# Reviewing a minibinder against XisI

The surface of interest on XisI, a protein from Cyanophyceae, is made of short stretches of helix and strand and the loops between them. Acidic side chains lie there alongside histidines and aromatic and aliphatic groups. The binder is a 64-residue miniprotein.

Target sequence: MDTLEHHRQIIRSVIDEYHQLNLNAPDPAIESVCVFDDIRDNYLLLLMGWQGSERIKSVMIHVRLHNNKFWIEEDWTEDGVATDLLQAGIEHNKIVLAFHPPQLRQHTEFAVT

Starting binder: MSREIVEKATLEDPKGKLRDVLVIVREDEDGDITVEIIGRYRQPSAEEREHYQEVIEEYKELLR

The two are predicted to dock like this:
Amino acid sequence: MDTLEHHRQIIRSVIDEYHQLNLNAPDPAIESVCVFDDIRDNYLLLLMGWQGSERIKSVMIHVRLHNNKFWIEEDWTEDGVATDLLQAGIEHNKIVLAFHPPQLRQHTEFAVT
Amino acid sequence: MSREIVEKATLEDPKGKLRDVLVIVREDEDGDITVEIIGRYRQPSAEEREHYQEVIEEYKELLR
């Protein structure tokens, strides 16, 4: 299995685990939806629903695979998707905290680009 | 003249758990000071941001 396909399997598994946690603690107002685009390498977990007449729609997780790295564009998880990636054996230098402006990334242990 | 200070910190979240954060202190051209606290690993929740409001006032004095 090549490296990119291996990374795809990792991020699909990580996001699916959060999705399963949502399904195991269901909120009738909220639907958890995985969006896995293996063609352009975007991996998302969406929370969608209605509270009365108010639309609820948010991105809980958004990770891109680009340039042999995990680009975390959105992350509202309790301990951070980066933690799950490190536990899966991904090195710090293969993870970009893309929800930070580029000039702030140098202050973390993760890659800037 | 604007200036920016970025400090690494460990702060207690609303549940008492220690979280690694970055504290960004900025002074704009009018002399107004803003402070932002961001997570080092993920985005801070609304509860965390509210909890950190007291800490933000302390960091604004760092530019004095």
């Amino acid at each position: 299995m090549d490296t990119l396909e291996h990374h795809r399997q990792i991020i699909r598994s990580v996001i699916d685990e959060y999705h399963q946690l949502n399904l195991n603690a269901p909120d009738p107002a909220i639907e958890s939806v995985c969006v896995f685009d293996d063609i352009r390498d975007n991996y998302l977990l969406l929370l969608m629903g209605w509270q009365g007449s108010e639309r609820i729609k948010s991105v809980m997780i958004h990770v891109r695979l680009h340039n042999n790295k995990f680009w975390i564009e959105e992350d509202w998880t309790e301990d951070g998707v980066a933690t799950d990636l490190l536990q899966a054996g991904i090195e710090h230098n293969k993870i970009v905290l893309a929800f930070h402006p580029p000039q702030l990334r140098q202050h973390t242990e993760f890659a800037v680009t | 003249m604007s200036r920016e200070i970025v400090e690494k910190a460990t702060l207690e979240d609303p549940k008492g758990k220690l979280r690694d954060v970055l504290v960004i202190v900025r002074e704009d051209e009018d002399g107004d000071i803003t402070v932002e606290i961001i997570g080092r690993y993920r985005q801070p929740s609304a509860e965390e941001r509210e909890h950190y409001q007291e800490v933000i006032e302390e960091y604004k004095e760092l530019l004095r």

All structures and binding outcomes here are computed, not measured. Each variant applies its swaps to the incumbent, the best binder so far, and is compared with it. The first incumbent is the starting binder, which the model cannot place on the target with confidence.

## 1. Ile38Pro, Tyr41Gln, Gln43Met

Carrying these swaps, the binder forms a predicted interaction that roughly matches the incumbent's. In the binder's loop, Gln41 hydrogen-bonds to target Thr83 and rests on Phe110. Met43 lies against target Glu74, Asp75, Trp76 and Phe99, pairing backbone to backbone with Asp75, while Pro38, in the third strand, only grazes the target. These contacts bring no clear advantage, and the starting binder stays.

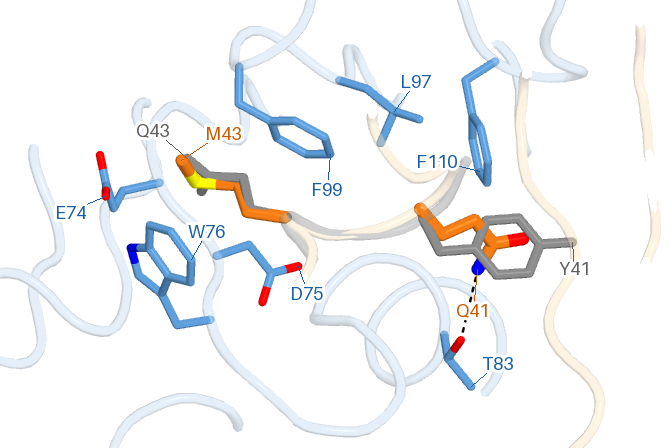
Tyr41Gln and Gln43Met near target Asp75, Trp76, Thr83 and Phe110, with old side chains gray, new ones orange and target residues blue. Dashes in these pictures mark polar contacts in a single prediction; the text follows the consensus of the predictions, so the two can differ.

## 2. Glu4Pro, Tyr41Trp, Pro44Ser

This variant should bind less tightly than the incumbent. Neither has a reliable placement, so contacts cannot explain the loss. Proline removes a backbone hydrogen-bond donor from the first strand, and the other swaps make the loop bulkier and more flexible; any of these might cost something.

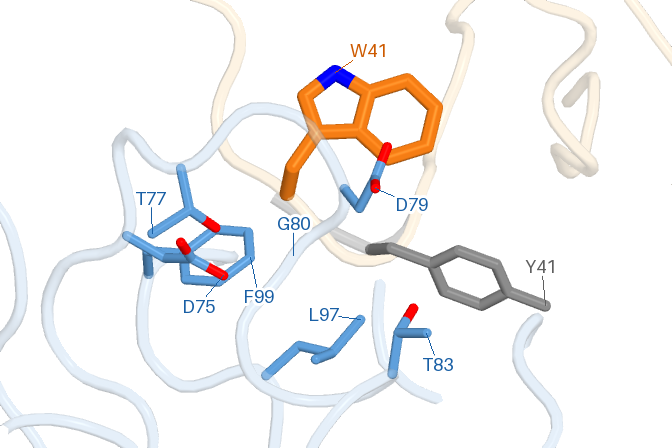
Tyr41Trp with target Asp79, Thr83, Leu97 and Phe99.

## 3. Arg19Leu, Gly39Val

Together, these swaps lower predicted affinity. The second strand loses a positive charge and the third gains a branched side chain where it had none. Losing a cation could be unhelpful against an acidic surface, but the binding position remains too uncertain to tell.

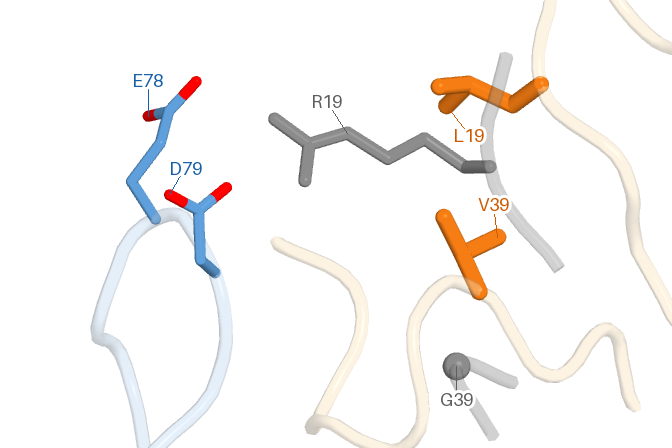
Arg19Leu and Gly39Val with target Glu78 and Asp79.

## 4. Lys17Leu, Ile24Leu, Gln43Ser

Should these swaps be adopted, the target is expected to be held more weakly. The second strand gives up a lysine and a β-branched residue, and the loop's polar side chain at 43 shortens. Again no dependable complex emerges to show which change matters.

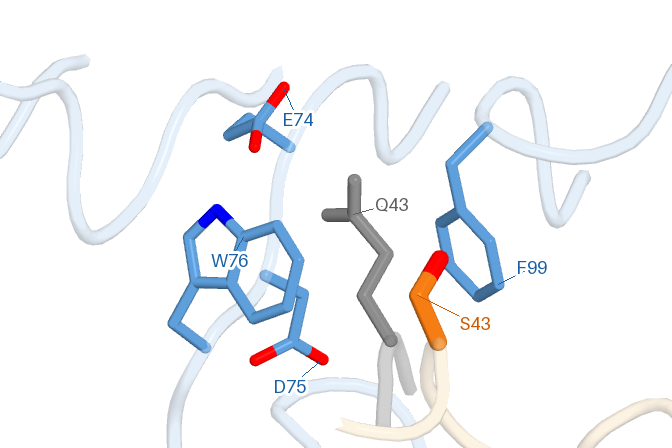
Gln43Ser with target Glu74, Asp75, Trp76 and Phe99.

## 5. Arg19Tyr, Tyr41Asn, Arg42Lys

The computed result for this variant is approximate parity with the incumbent. In the loop, Asn41 sits against target Phe110 and Lys42 against target Thr77 and Glu78, while Tyr19 finds no consistent partner. The loop reaches the target without a clear benefit, so the starting binder remains.

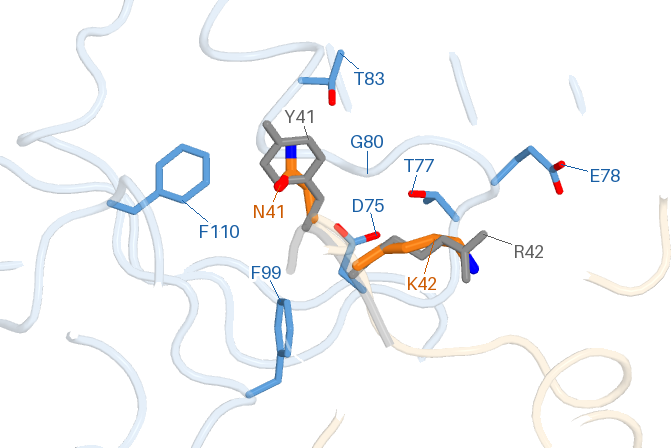
Tyr41Asn and Arg42Lys with target Thr77, Glu78 and Phe110.

## 6. Lys8Arg, Arg42Tyr

For this variant, we'd expect binding far stronger than the incumbent's. A defined complex appears, with Arg8 in the first strand forming a salt bridge to target Glu109 and Tyr42 in the loop lying against target Asp79. Arginine's broad guanidinium group suits a carboxylate, and tyrosine offers a flat surface with a polar tip.

Unchanged residues now have partners too: binder Arg19 pairs with target Glu78 and Asp79, and binder Tyr41 rests on target Leu86 and Phe110. The credit belongs to the two swaps jointly, and this variant becomes the incumbent.

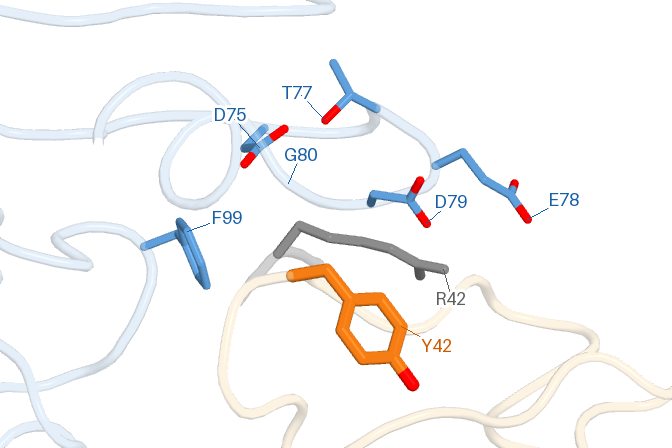
Arg42Tyr with target Thr77, Glu78, Asp79 and Phe99.

## 7. Leu22Phe, Tyr42Phe

With these swaps, the modelled interaction is weaker than the incumbent's. Leu22, in the second strand, covers target His107 and Thr108, whereas Phe22 keeps only Thr108. Phe42 still meets target Asp79, but without a hydroxyl. The salt bridges from binder Arg8 to target Glu109 and from binder Arg19 to target Glu78 disappear, suggesting that one or both swaps shift how the binder sits.

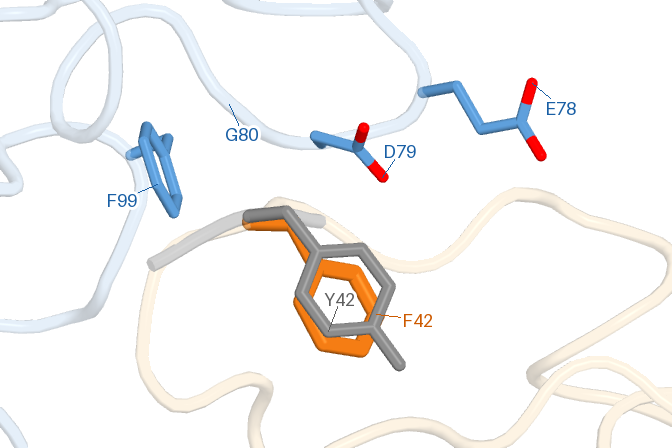
Tyr42Phe with target Glu78, Asp79, Gly80 and Phe99.

## 8. Glu4Asp, Arg19Lys

This variant should bind far less tightly than the incumbent. Asp4 preserves the packing and hydrogen bond that Glu4 makes with target His107. Lys19, however, hardly reaches target Glu78, where Arg19 forms salt bridges with Glu78 and Asp79 and a hydrogen bond to the Glu78 backbone. Binder Tyr42 also leaves target Asp79, and new contacts from binder Gly39 and Gln43 do not compensate.

Position 19 is the likelier cause: lysine keeps the charge but lacks arginine's reach and its spread of hydrogen-bond donors.

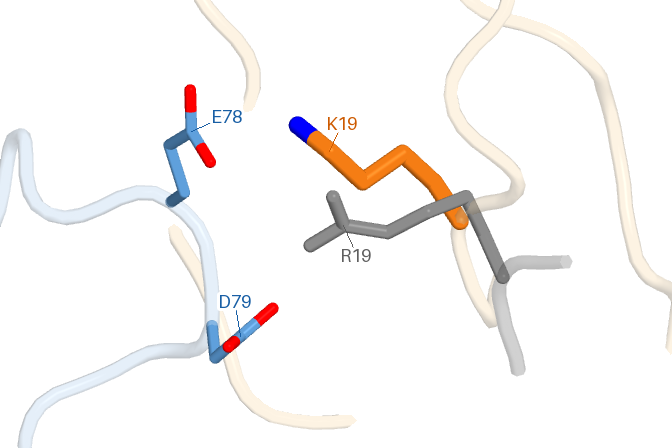
Arg19Lys with target Glu78 and Asp79.

## 9. Ile24Met, Gln43Tyr

These swaps sharply lower predicted affinity, and the binder no longer has a trustworthy placement. In the incumbent, Ile24 leans on target His107, and Gln43 hydrogen-bonds to the backbone of target Asp75 while lying against Trp76 and Phe99. A rigid tyrosine ring may not fit where the slender amide does, though the methionine could also contribute.

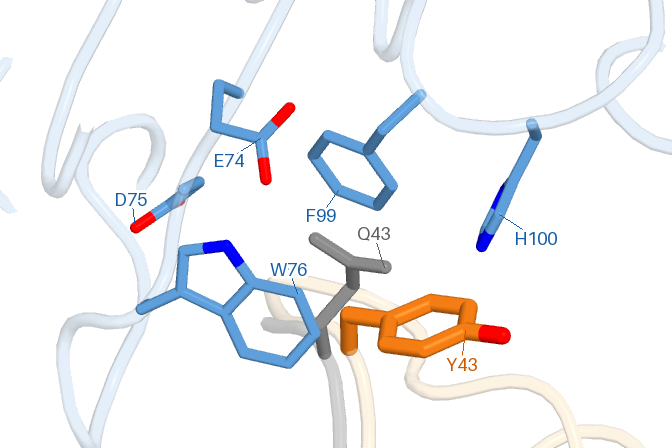
Gln43Tyr with target Asp75, Trp76 and Phe99.

## 10. Tyr41Phe, Arg49Glu

Were these swaps adopted, the predicted hold on the target would weaken. Phe41 retains the packing on target Leu86 and Phe110 but cannot make tyrosine's hydrogen bond to target Glu109. In the binder's helix, Arg49 only brushes target Trp76, and Glu49 has no lasting contact. Binder Tyr42 loses target Asp79, although binder Gly39 gains a backbone hydrogen bond to target His100. The missing hydroxyl is a plausible cause, as is added negative charge on a binder facing an acidic site.

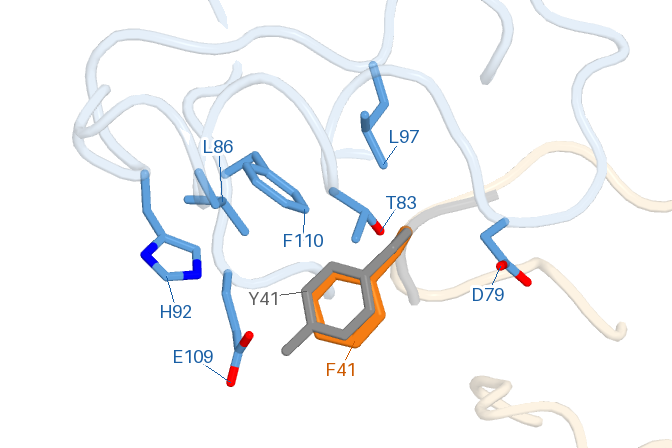
Tyr41Phe with target Leu86, His92, Glu109 and Phe110.

## 11. Gly39Ser, Tyr41His

The computed result here is a large loss relative to the incumbent. Ser39 hydrogen-bonds to target His100 through both backbone and side chain, where glycine only skims it. The smaller His41 ring keeps target Phe110 but loses Leu86 and the bond to Glu109, and binder Tyr42 comes away from target Asp79. The new hydrogen bonds apparently cannot make up for a less well seated loop.

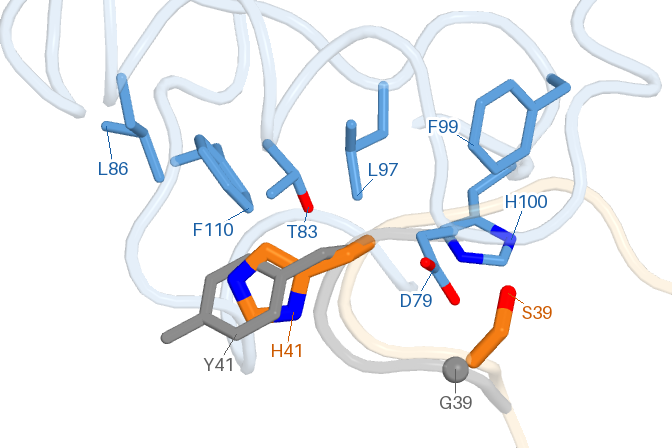
Tyr41His and Gly39Ser with target Leu86, His100 and Phe110.

## 12. Val6Tyr, Arg8His, Ile24His

We'd expect this variant to bind much more weakly than the incumbent. Tyr6, in the first strand, adds target Leu104 to the His107 contact that valine makes. But His8 loses the salt bridge to target Glu109, and His24 leaves target His107 and scarcely meets Leu104. Binder Glu4 loses its hydrogen bond to target His107, and binder Leu22 slips off target Thr108. Introducing several rings probably disrupts the fit of the sheet against this stretch of target.

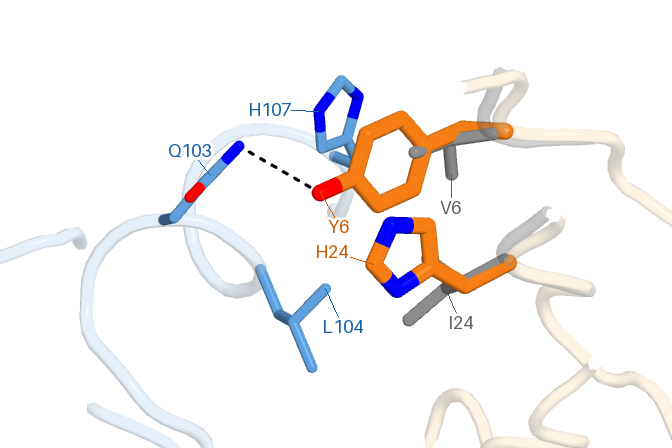
Val6Tyr and Ile24His with target Gln103, Leu104 and His107, the old binder laid onto the new pose.

## 13. Val25Ile, Leu63Tyr

Carrying these swaps, the binder forms a stronger predicted interaction than the incumbent. Neither position 25, in the second strand, nor 63, in the helix, contacts the target consistently before or after, and the salt bridge from binder Arg8 to target Glu109 is lost. The contacts do not explain the gain; an effect on the binder's own fold is possible. This variant becomes the incumbent.

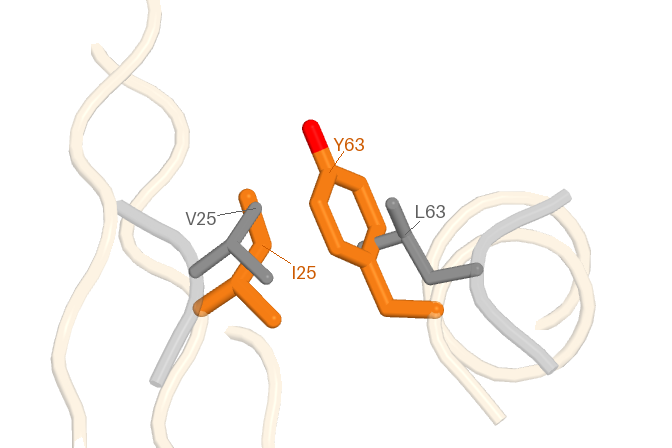
Val25Ile and Leu63Tyr, with no target residue close enough to be drawn.

## 14. Gly39Thr, Tyr41Lys, Ser45Asp

This variant should bind far less tightly than the incumbent, and its position on the target becomes uncertain. Lysine replaces the ring that rests on target Leu86 and Phe110 and hydrogen-bonds to Glu109. Threonine adds bulk beside target His100, and aspartate puts a charge where Ser45 lightly touches target Trp76. Losing the ring is a reasonable suspect, but is not tested alone.

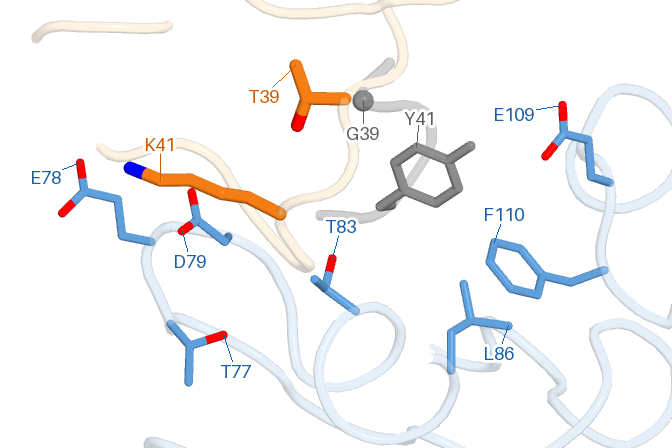
Tyr41Lys and Gly39Thr with target Leu86, Glu109 and Phe110, the variant laid onto the earlier design's pose.

## 15. Arg40Asn, Tyr41Leu

These neighboring loop swaps reduce predicted affinity. Asn40 gives up arginine's salt bridge to target Glu109 and only grazes Leu97 and Phe110. Leu41 keeps target Phe110 but loses Leu86 and the hydrogen bond to Glu109. Binder Arg8 regains its salt bridge to target Glu109, yet the loss stands, suggesting that hydrophobicity alone cannot replace tyrosine's length and polar tip.

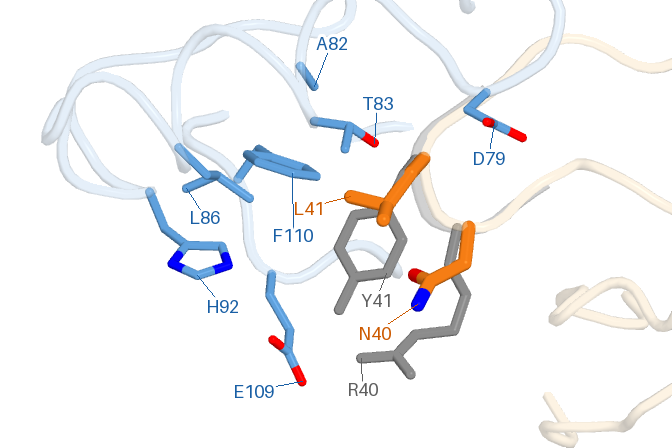
Tyr41Leu and Arg40Asn with target Leu86, Glu109 and Phe110.

## 16. Ile24Val, Arg40Ala, Arg49Leu

With these swaps adopted, the target is expected to be held more tightly. Val24 packs against target Leu104, where isoleucine meets His107. Ala40 surrenders the salt bridge to target Glu109 and sits lightly among Leu97, His100, Thr108 and Phe110. Leu49 makes no persistent contact.

The surrounding bonds rearrange. Binder Arg8 pairs with target Glu109, the binder Gly39 backbone bonds to target His100, and binder Tyr41 switches its hydrogen bond from target Glu109 to His92. Binder Glu4 loses its bond to target His107. Smaller side chains may let the binder settle better, though no single swap can be credited. All three carry forward into the new incumbent.

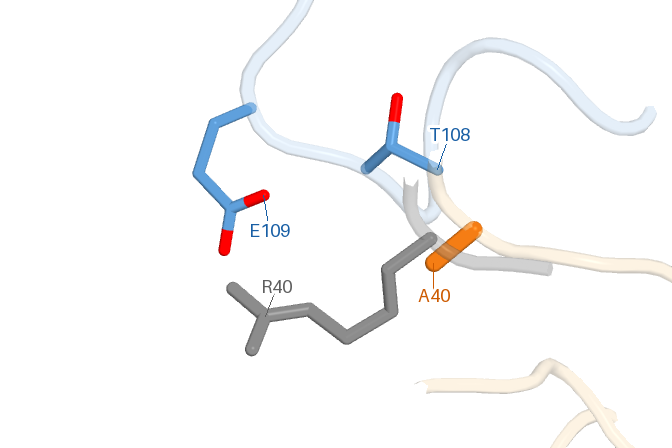
Arg40Ala with target Thr108 and Glu109.

## 17. Arg26Lys, Ala40Ser

The modelled result for this pair is a large loss against the incumbent. Position 26, in the second strand, stays marginal, moving from target Leu104 to Gln103. Ser40 keeps alanine's light contacts except for target His100. Binder Ile38 even gains packing on target Leu104, and binder Tyr41 a bond to target Glu109. A hydroxyl may be unwelcome in the partly nonpolar space around 40, but the contacts do not account for so large a drop.

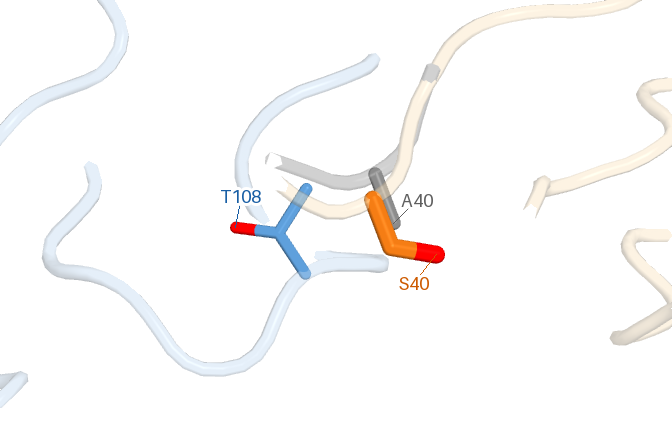
Ala40Ser with target Thr108.

## 18. Arg8Lys, Tyr42Arg

For this variant, we'd expect binding far weaker than the incumbent's. Lys8 hydrogen-bonds to the backbone of target His107 instead of pairing with Glu109. Arg42 leaves target Asp79 to lie along Asp75, Thr77 and Gly80, bonding to the backbone of Thr77 and Glu78. Binder Gln43 gains a backbone pairing with target Asp75, while binder Tyr41 loses its bond to target His92.

This reverses variant 6 and confirms the predicted value of that pair without separating its members. A busier set of contacts at 42 is no guarantee of a better design.

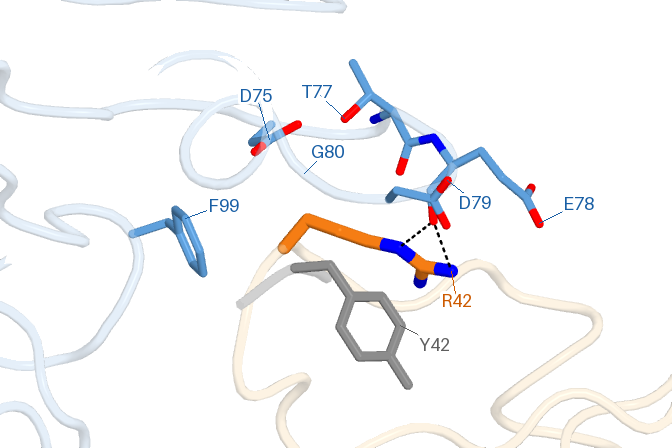
Tyr42Arg with target Asp75, Thr77, Glu78, Asp79 and Gly80.

## 19. Ala40Glu, Tyr42His

Carrying these swaps, the binder forms a weaker predicted interaction than the incumbent. Glu40 packs on target Thr108, and His42 keeps the contact with target Asp79. Binder Lys15 gains a salt bridge to target Glu78, but binder Arg8 loses target Glu109 and binder Tyr41 loses its bond to target His92. A carboxylate at 40 may repel Glu109 or compete for Arg8, and the shorter ring at 42 may also contribute.

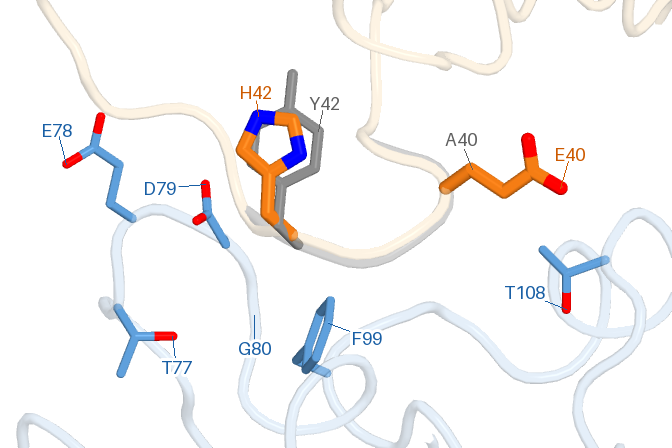
Tyr42His and Ala40Glu with target Glu78, Asp79 and Thr108.

## The resulting design

The best design is variant 16, which carries Lys8Arg, Ile24Val, Val25Ile, Arg40Ala, Arg42Tyr, Arg49Leu and Leu63Tyr. It has a confidently modelled interface and is predicted to bind far better than the starting binder.

Final binder: MSREIVERATLEDPKGKLRDVLVVIREDEDGDITVEIIGAYYQPSAEELEHYQEVIEEYKELYR

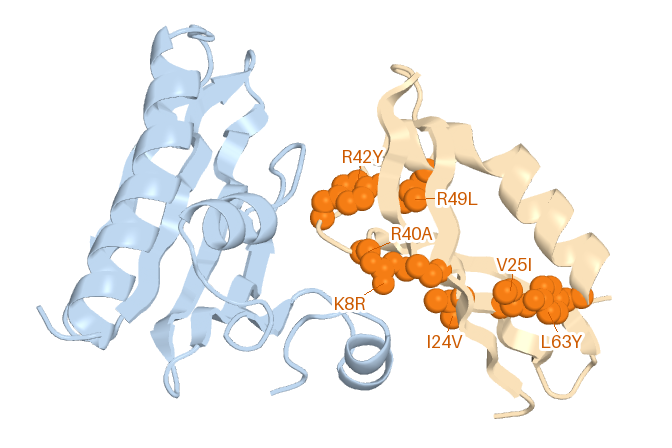
The whole final complex, with the target pale blue, the binder pale orange and side chains that differ from the start shown as orange spheres.

## What XisI wants from a binder

Every variant combines swaps, so preferences at single positions are inferences. The predictions favor a binder loop with Tyr41 on target Leu86 and Phe110, bonded to His92; Tyr42 against target Asp79; and Gln43 along target Trp76 and Phe99, bonded to the Asp75 backbone. No variant replacing one of these three improves on its incumbent.

For the target's acidic loops, they favor arginine over lysine. Binder Arg19 engages target Glu78 and Asp79, supported by binder Lys17 at Asp79, and binder Arg8 reaches target Glu109, although that bridge comes and goes. Binder Asp13 remains close to the like charge of target Glu78, and no variant tests changing it.

Across target His100, Leu104, His107 and Thr108, the predictions favor aliphatic binder residues (Val6, Leu22, Val24 and Ile38), with Gly39 bonding through its backbone and a small, nonpolar Ala40 beside it. They disfavor variants with rings at 6, 22 or 24, any side chain tried at 39, or serine, asparagine or glutamate at 40. They also caution against judging a swap by its added contacts, since several variants gain hydrogen bonds and still lose predicted affinity.